Interviewer: What chemical problem does this site pose?

Designer: The target, a peptidoglycan binding protein from Streptomyces, offers strands and loops where exposed backbone lies beside hydrophobic side chains and arginines. A helical minibinder, its own backbone hydrogen bonds largely spoken for, must meet that mixture with side chains. All structures and binding effects here are computed from modelled interfaces, not measured.

Interviewer: The target sequence is: MASTALAALAALLVTTPGSAAAAPRFASDGYGSSIAAARNADGRLELFGTDSTGGVWHRRQVSPGAGWTGWEKFDGSLTQVAAQTNADGRVELFGVDRTGGVWHRWQTYAGGGWTGWDKFDGALRP

The 64-residue starting binder is: MSKERYEELMEMIAAFYNSTENEQKKRQALNIAQTYAKMYAEAGEEDEELAEIFYEIFMGLIES

The two are predicted to dock like this:
Amino acid sequence: MASTALAALAALLVTTPGSAAAAPRFASDGYGSSIAAARNADGRLELFGTDSTGGVWHRRQVSPGAGWTGWEKFDGSLTQVAAQTNADGRVELFGVDRTGGVWHRWQTYAGGGWTGWDKFDGALRP
Amino acid sequence: MSKERYEELMEMIAAFYNSTENEQKKRQALNIAQTYAKMYAEAGEEDEELAEIFYEIFMGLIES
């Protein structure tokens, strides 16, 4: 499974970020870069970002108050992101694509198990 | 100690924000600063790796 293999590689090699993909390049080219953050139910902080090509990345504390994972890549291409923790502790990530489409995905349980991208109905621009 | 590091990076971001004429880079600088402030408040002074992460993010912006 591609998502599991990517997660397993990232999870197994959290201390070796170069094994999955190059570090994101946060720049103003093309898509622009955007950063968001949220706290997991167990207190681990998590950081999300878009790179200069629209790639979406995240990393998180290994445990509350302790080291950070390397960057792990989500699929998709977004120009801006925002994040918030749901009342039940599951982190939710929102983003806007280059055409103005709004997407979201969320943890399926507190601390992990991310869904794929789901698109909000309607249009933000007439 | 990491409070000084936090303040130094925030001052660098503010200086860049005020000096650049690129609106996209201004928005990115503000986004970095706001996110760093939130993360610093939640992580506290002992998370030096957080400071390194945001420093690298900011350096990526100014080198672009």
């Amino acid at each position: 499974m591609a998502s599991t293999a990517l997660a397993a590689l990232a999870a197994l090699l959290v201390t070796t970020p170069g094994s999955a993909a190059a570090a994101p390049r946060f720049a103003s080219d093309g898509y622009g870069s955007s950063i968001a953050a949220a706290r997991n139910a167990d207190g681990r902080l998590e950081l999300f970002g878009t790179d200069s090509t629209g790639g979406v990345w995240h990393r998180r504390q290994v445990s509350p108050g302790a080291g950070w994972t390397g960057w792990e890549k989500f699929d998709g291409s977004l120009t801006q992101v925002a994040a918030q923790t749901n009342a039940d502790g599951r982190v939710e990530l929102f983003g806007v694509d280059r055409t103005g489409g709004v997407w979201h995905r969320w943890q399926t349980y507190a601390g992990g198990g991310w869904t794929g991208w789901d698109k909000f109905d309607g249009a933000l621009r007439p | 100690m990491s409070k000084e590091r936090y303040e130094e990076l925030m001052e660098m971001i503010a200086a860049f924000y005020n000096s650049t004429e690129n609106e996209q880079k201004k928005r990115q600088a503000l986004n970095i600063a706001q996110t760093y402030a939130k993360m610093y408040a939640e992580a506290g002074e002992e998370d030096e790796e957080l400071a390194e992460i945001f420093y690298e993010i900011f350096m990526g912006l100014i080198e672009s």

What does the binder mutation p.Ile62Val do?

Designer: Predicted binding is essentially unchanged. Neither side chain at this helix 3 position makes steady contact with the target, so the starting design remains the baseline.

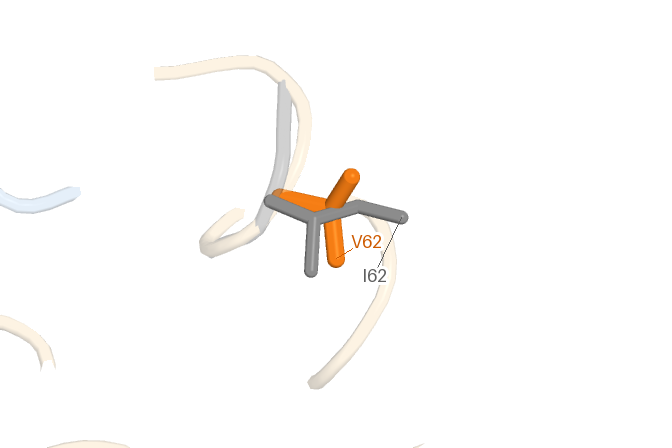
The p.Ile62Val site has no target residue near enough to draw; close-ups show old side chains gray, new ones orange and target residues blue. Here and below, any dashes link polar atoms that lie close in one sampled model; the text follows the consensus of the predictions, so the two can differ.

Interviewer: What about p.Ala43Lys, in helix 2?

Designer: The modelled interaction gets far weaker. Ala43 only grazes target Leu45, and with lysine the binder has no reliable placement. A long, charged side chain may fit poorly beside that leucine.

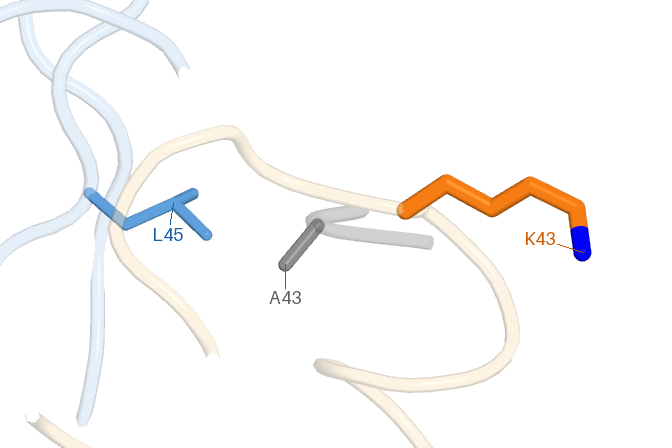
The p.Ala43Lys variant is laid onto the earlier pose, with target Leu45.

Interviewer: And p.Leu61Arg, in helix 3?

Designer: It is a much poorer predicted binder. Leu61 makes a backbone-to-backbone hydrogen bond with target Phe26. Arginine could in principle keep that bond, yet no convincing complex emerges, which suggests the side chain matters too.

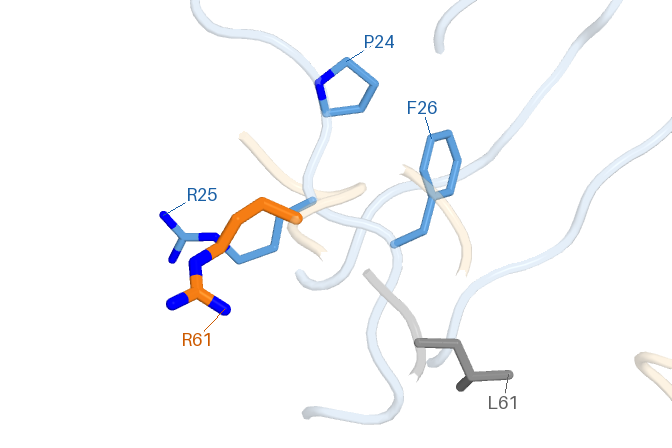
The p.Leu61Arg variant is overlaid on the earlier pose, near target Pro24, Arg25 and Phe26.

Interviewer: How does p.Thr35Ile fare?

Designer: It is expected to hurt badly. Thr35, in helix 2, hydrogen-bonds to the backbone of target Ile35 and rests against that residue and target Ala36. Isoleucine is larger and lacks the hydroxyl; either difference could explain why the docking becomes uncertain.

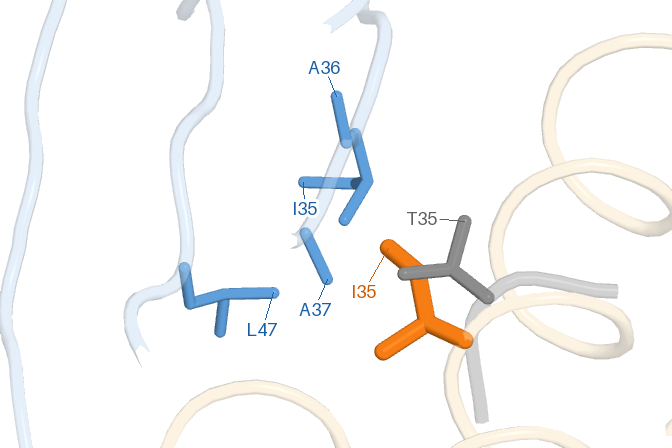
The p.Thr35Ile variant sits on the earlier pose, with target Ile35, Ala36, Ala37 and Leu47.

Interviewer: Suppose p.Gln24Ser comes with p.Thr35Phe?

Designer: Predicted binding falls sharply, with no dependable pose. In helix 2, Gln24 hydrogen-bonds to the backbone of target Ser28. Serine may not reach it, and phenylalanine may crowd the strand that Thr35 meets, but their effects cannot be separated.

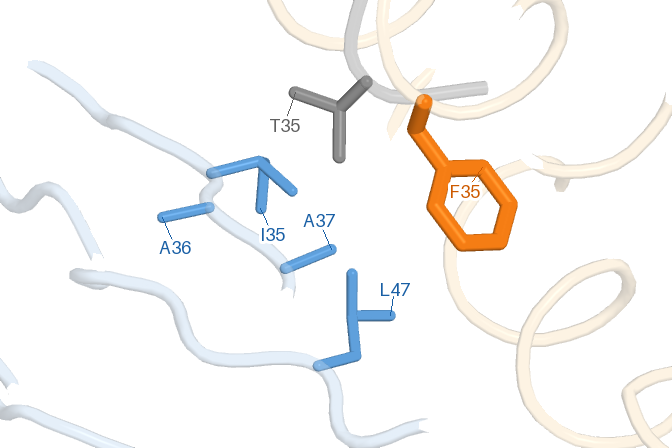
The p.Thr35Phe mutation appears on the earlier pose, beside target Ile35, Ala36, Ala37 and Leu47.

Interviewer: What happens with p.Ala43Gly?

Designer: This is a far poorer predicted binder, with no settled placement. The faint contact with target Leu45 hardly explains that. Since glycine and lysine both fare badly, alanine may offer a useful combination of small size and helix stability.

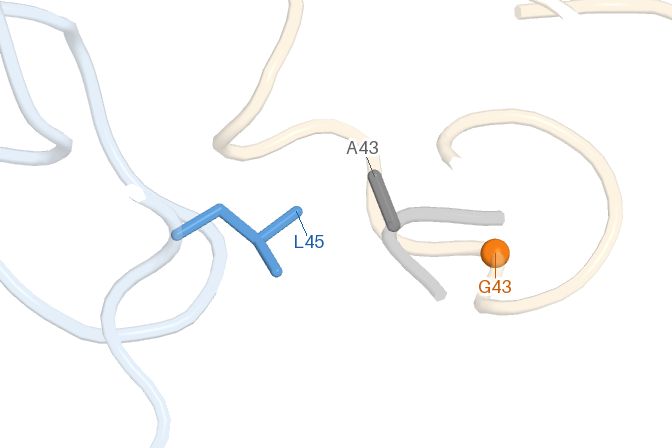
The p.Ala43Gly variant is superimposed on the earlier pose, with target Leu45.

Interviewer: And p.Thr35Gln together with p.Phe54Asp?

Designer: The modelled interaction becomes much weaker, and no trustworthy pose remains. Phe54, in helix 3, lies against target Leu47, where aspartate would bring charge to a hydrophobic patch. Glutamine also lengthens the side chain facing target Ile35. Either could be responsible.

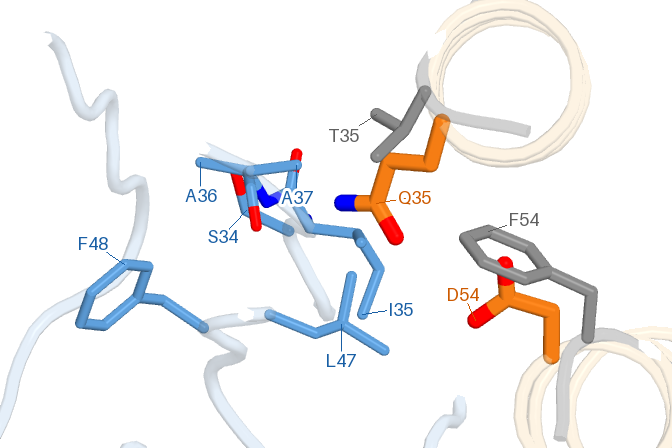
The p.Thr35Gln and p.Phe54Asp mutations are laid onto the earlier pose, by target Ser34 to Ala37, Leu47 and Phe48.

Interviewer: What of p.Glu42Leu with p.Glu52Asp?

Designer: The pair makes a better predicted binder, and both enter the baseline. In helix 2, Glu42 forms a salt bridge with target Arg39 and touches target Leu45. Leu42 keeps the latter contact and hydrogen-bonds to that arginine through its own backbone. A nonpolar neighbour plausibly suits the target leucine. Position 52, in helix 3, has no lasting target contact either way, though neither mutation is tested alone.

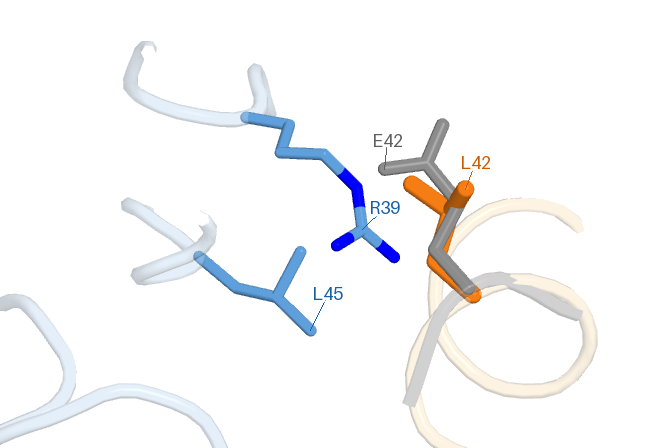
The p.Glu42Leu mutation is shown with target Arg39 and Leu45.

Interviewer: How about p.Asn31Tyr, in helix 2?

Designer: It is expected to hurt, so the baseline stands. Asn31 hydrogen-bonds to the backbone of target Ile35. Tyrosine instead bonds to the backbone of target Tyr31 and lies against target Gly32 and Ser33. Other contacts appear, but binder Thr35 also loses its strand hydrogen bond, so the new loop contacts apparently fail to compensate.

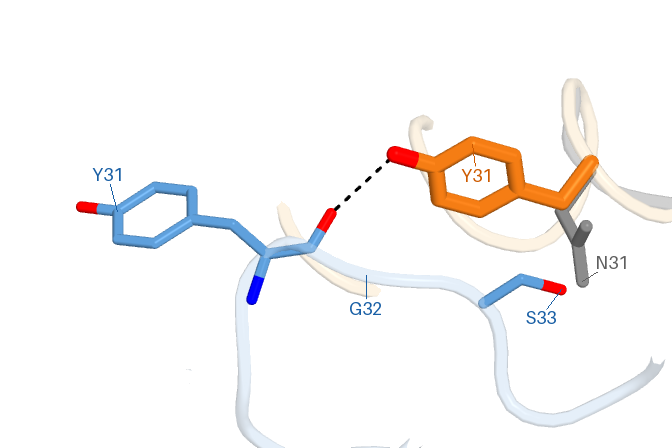
For p.Asn31Tyr, the old binder is laid onto the new pose, with target Tyr31, Gly32 and Ser33.

Interviewer: And p.Gln28Phe, on the same helix?

Designer: The modelled interaction gets far stronger, and Phe28 joins the baseline. Gln28 hydrogen-bonds to the backbone of target Ala27 and touches target Ser28 and Ser33. Phenylalanine gives up that bond and settles against target Phe26, Ala27 and Ser33, while binder Phe54 gains contact with target Ile35. Burying nonpolar surface seems to outweigh the lost hydrogen bonds, which include that of binder Thr35.

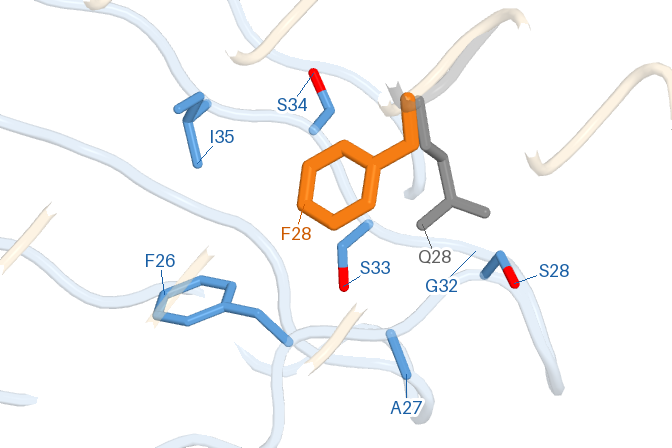
The p.Gln28Phe mutation is shown among target Phe26 to Ser28 and Gly32 to Ile35.

Interviewer: What do p.Ile32Val and p.Phe54Met do together?

Designer: Predicted binding stays about level, and neither is kept. Position 32, in helix 2, just brushes target Ile35 in both forms. Met54 loses most of phenylalanine's contact with target Ile35 and Leu47, but binder Phe28 now reaches that isoleucine and binder Thr35 regains its hydrogen bond, perhaps offsetting the loss.

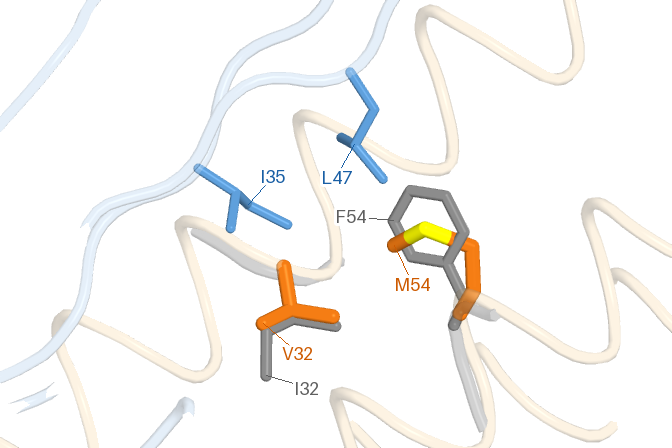
The p.Phe54Met and p.Ile32Val mutations appear with target Ile35 and Leu47.

Interviewer: What comes of p.Leu61Asn?

Designer: It yields a much poorer predicted binder. In this baseline, Leu61 only skims target Phe26 and Ser28. Asparagine hydrogen-bonds to target Ser33 and the backbone of target Phe26, but the binder shifts: its Gln24, Lys25 and Phe28 lose contacts with target Ala27 and Ser28. Taken with arginine, this suggests polar side chains here disturb the fit.

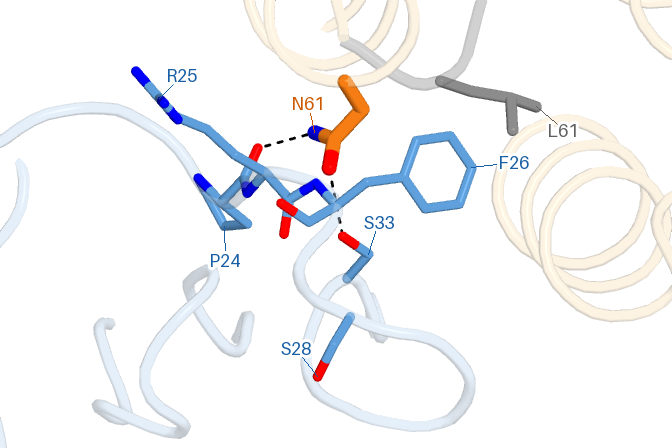
The p.Leu61Asn mutation is shown with target Pro24, Arg25, Phe26, Ser28 and Ser33.

Interviewer: And p.Leu50Ala, in helix 3?

Designer: That is expected to help, and it is carried forward. Alanine still touches target Trp68, as leucine does. Binder Glu49 gains contact with target Gly67, while binder Gln24 and Thr35 gain hydrogen bonds to the backbones of target Gly30 and Ile35, respectively. The smaller side chain may let the helices seat more closely.

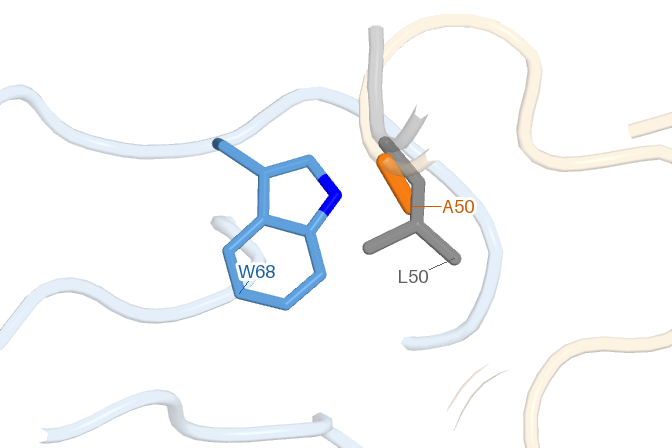
The p.Leu50Ala mutation is shown beside target Trp68.

Interviewer: What about p.Asn18Asp, in helix 1?

Designer: The modelled interaction is much the same, so Asn18 stays. Neither residue holds a contact with the target, and the few contacts lost elsewhere seem to matter little.

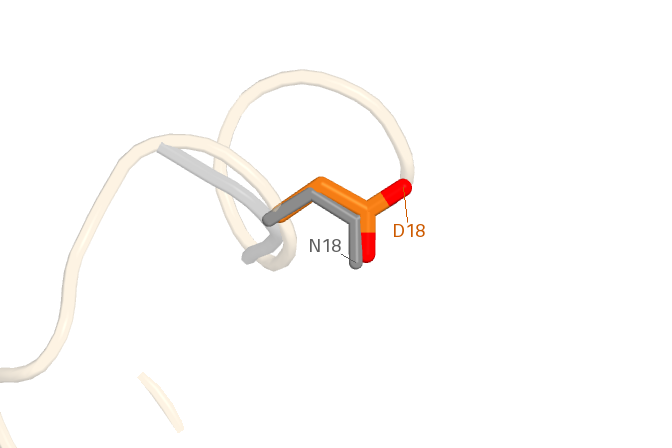
The p.Asn18Asp site has no target residue close enough to draw.

Interviewer: How does p.Ala43Gly combine with p.Ile53Leu?

Designer: The pair is expected to hurt greatly, leaving no credible pose. Ile53, in helix 3, sits against target Arg59 and Trp68, and leucine would change that shape. But Gly43 alone is already very damaging in the starting design, so leucine cannot be judged.

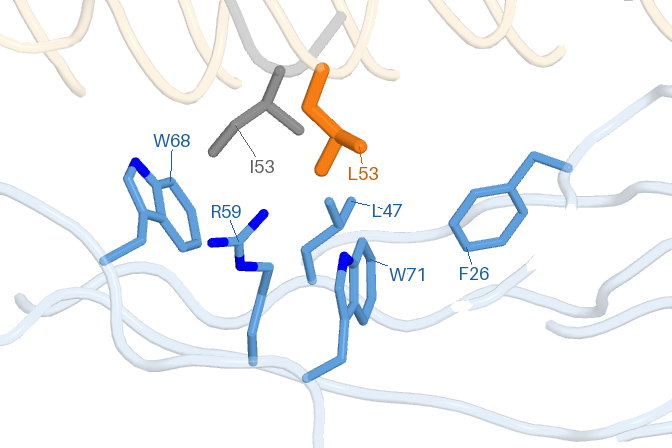
The p.Ile53Leu mutation is shown with target Phe26, Leu47, Arg59, Trp68 and Trp71.

Interviewer: And p.Phe54Gln?

Designer: Predicted binding is far weaker, with no clear placement. Phe54 covers target Ile35 and Leu47. Methionine is tolerated alongside Val32, whereas the similarly sized but polar glutamine is not tolerated here, which points to a need for hydrophobic character.

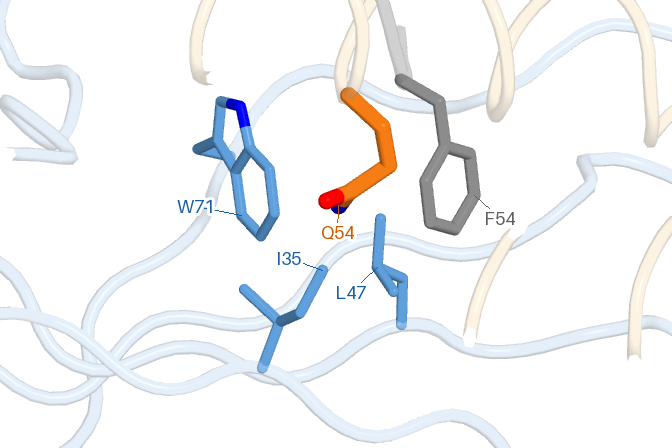
The p.Phe54Gln variant is laid onto the earlier pose, with target Ile35, Leu47 and Trp71.

Interviewer: Which design comes out best overall?

Designer: The one carrying p.Gln28Phe, p.Glu42Leu, p.Leu50Ala and p.Glu52Asp. It is a far better predicted binder than the start, with a confidently modelled interface.

Its sequence is: MSKERYEELMEMIAAFYNSTENEQKKRFALNIAQTYAKMYALAGEEDEEAADIFYEIFMGLIES

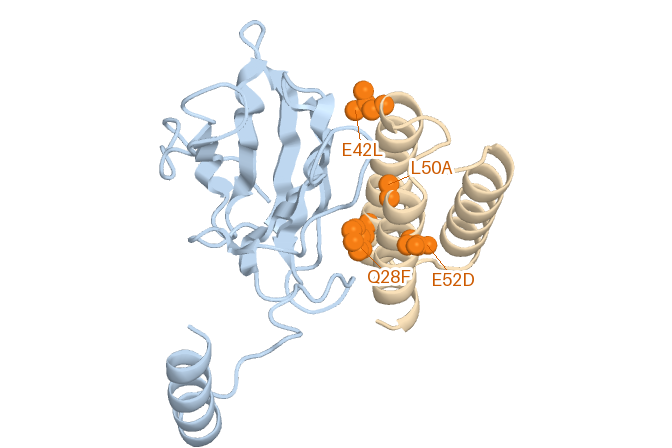
The whole final complex shows the target pale blue, the binder pale orange and side chains that differ from the start as orange spheres.

Interviewer: So what does this target want from a binder?

Designer: The predictions favor nonpolar cover for its hydrophobic patches: Phe28 against target Phe26, Phe54 over target Ile35 and Leu47, and probably Leu42 beside target Leu45. Binder Ile53 and Ile57 extend that surface, while alanine beats leucine at binder position 50, against target Trp68.

They also favor compact polar side chains, the binder's Asn31 and Thr35, facing the backbone of target Ile35. At the edges, binder Gln24 bonds to loop backbone, binder Asp47 bonds to target Gln61 and Trp68, and binder Glu49 pairs with target Arg59, though no step tests these individually.

In the binder, they argue against bulkier residues at 31 and 35, polar ones at 54 and 61, and lysine or glycine in place of Ala43. Extra hydrogen bonds are not expected to pay if they displace the rest of the interface.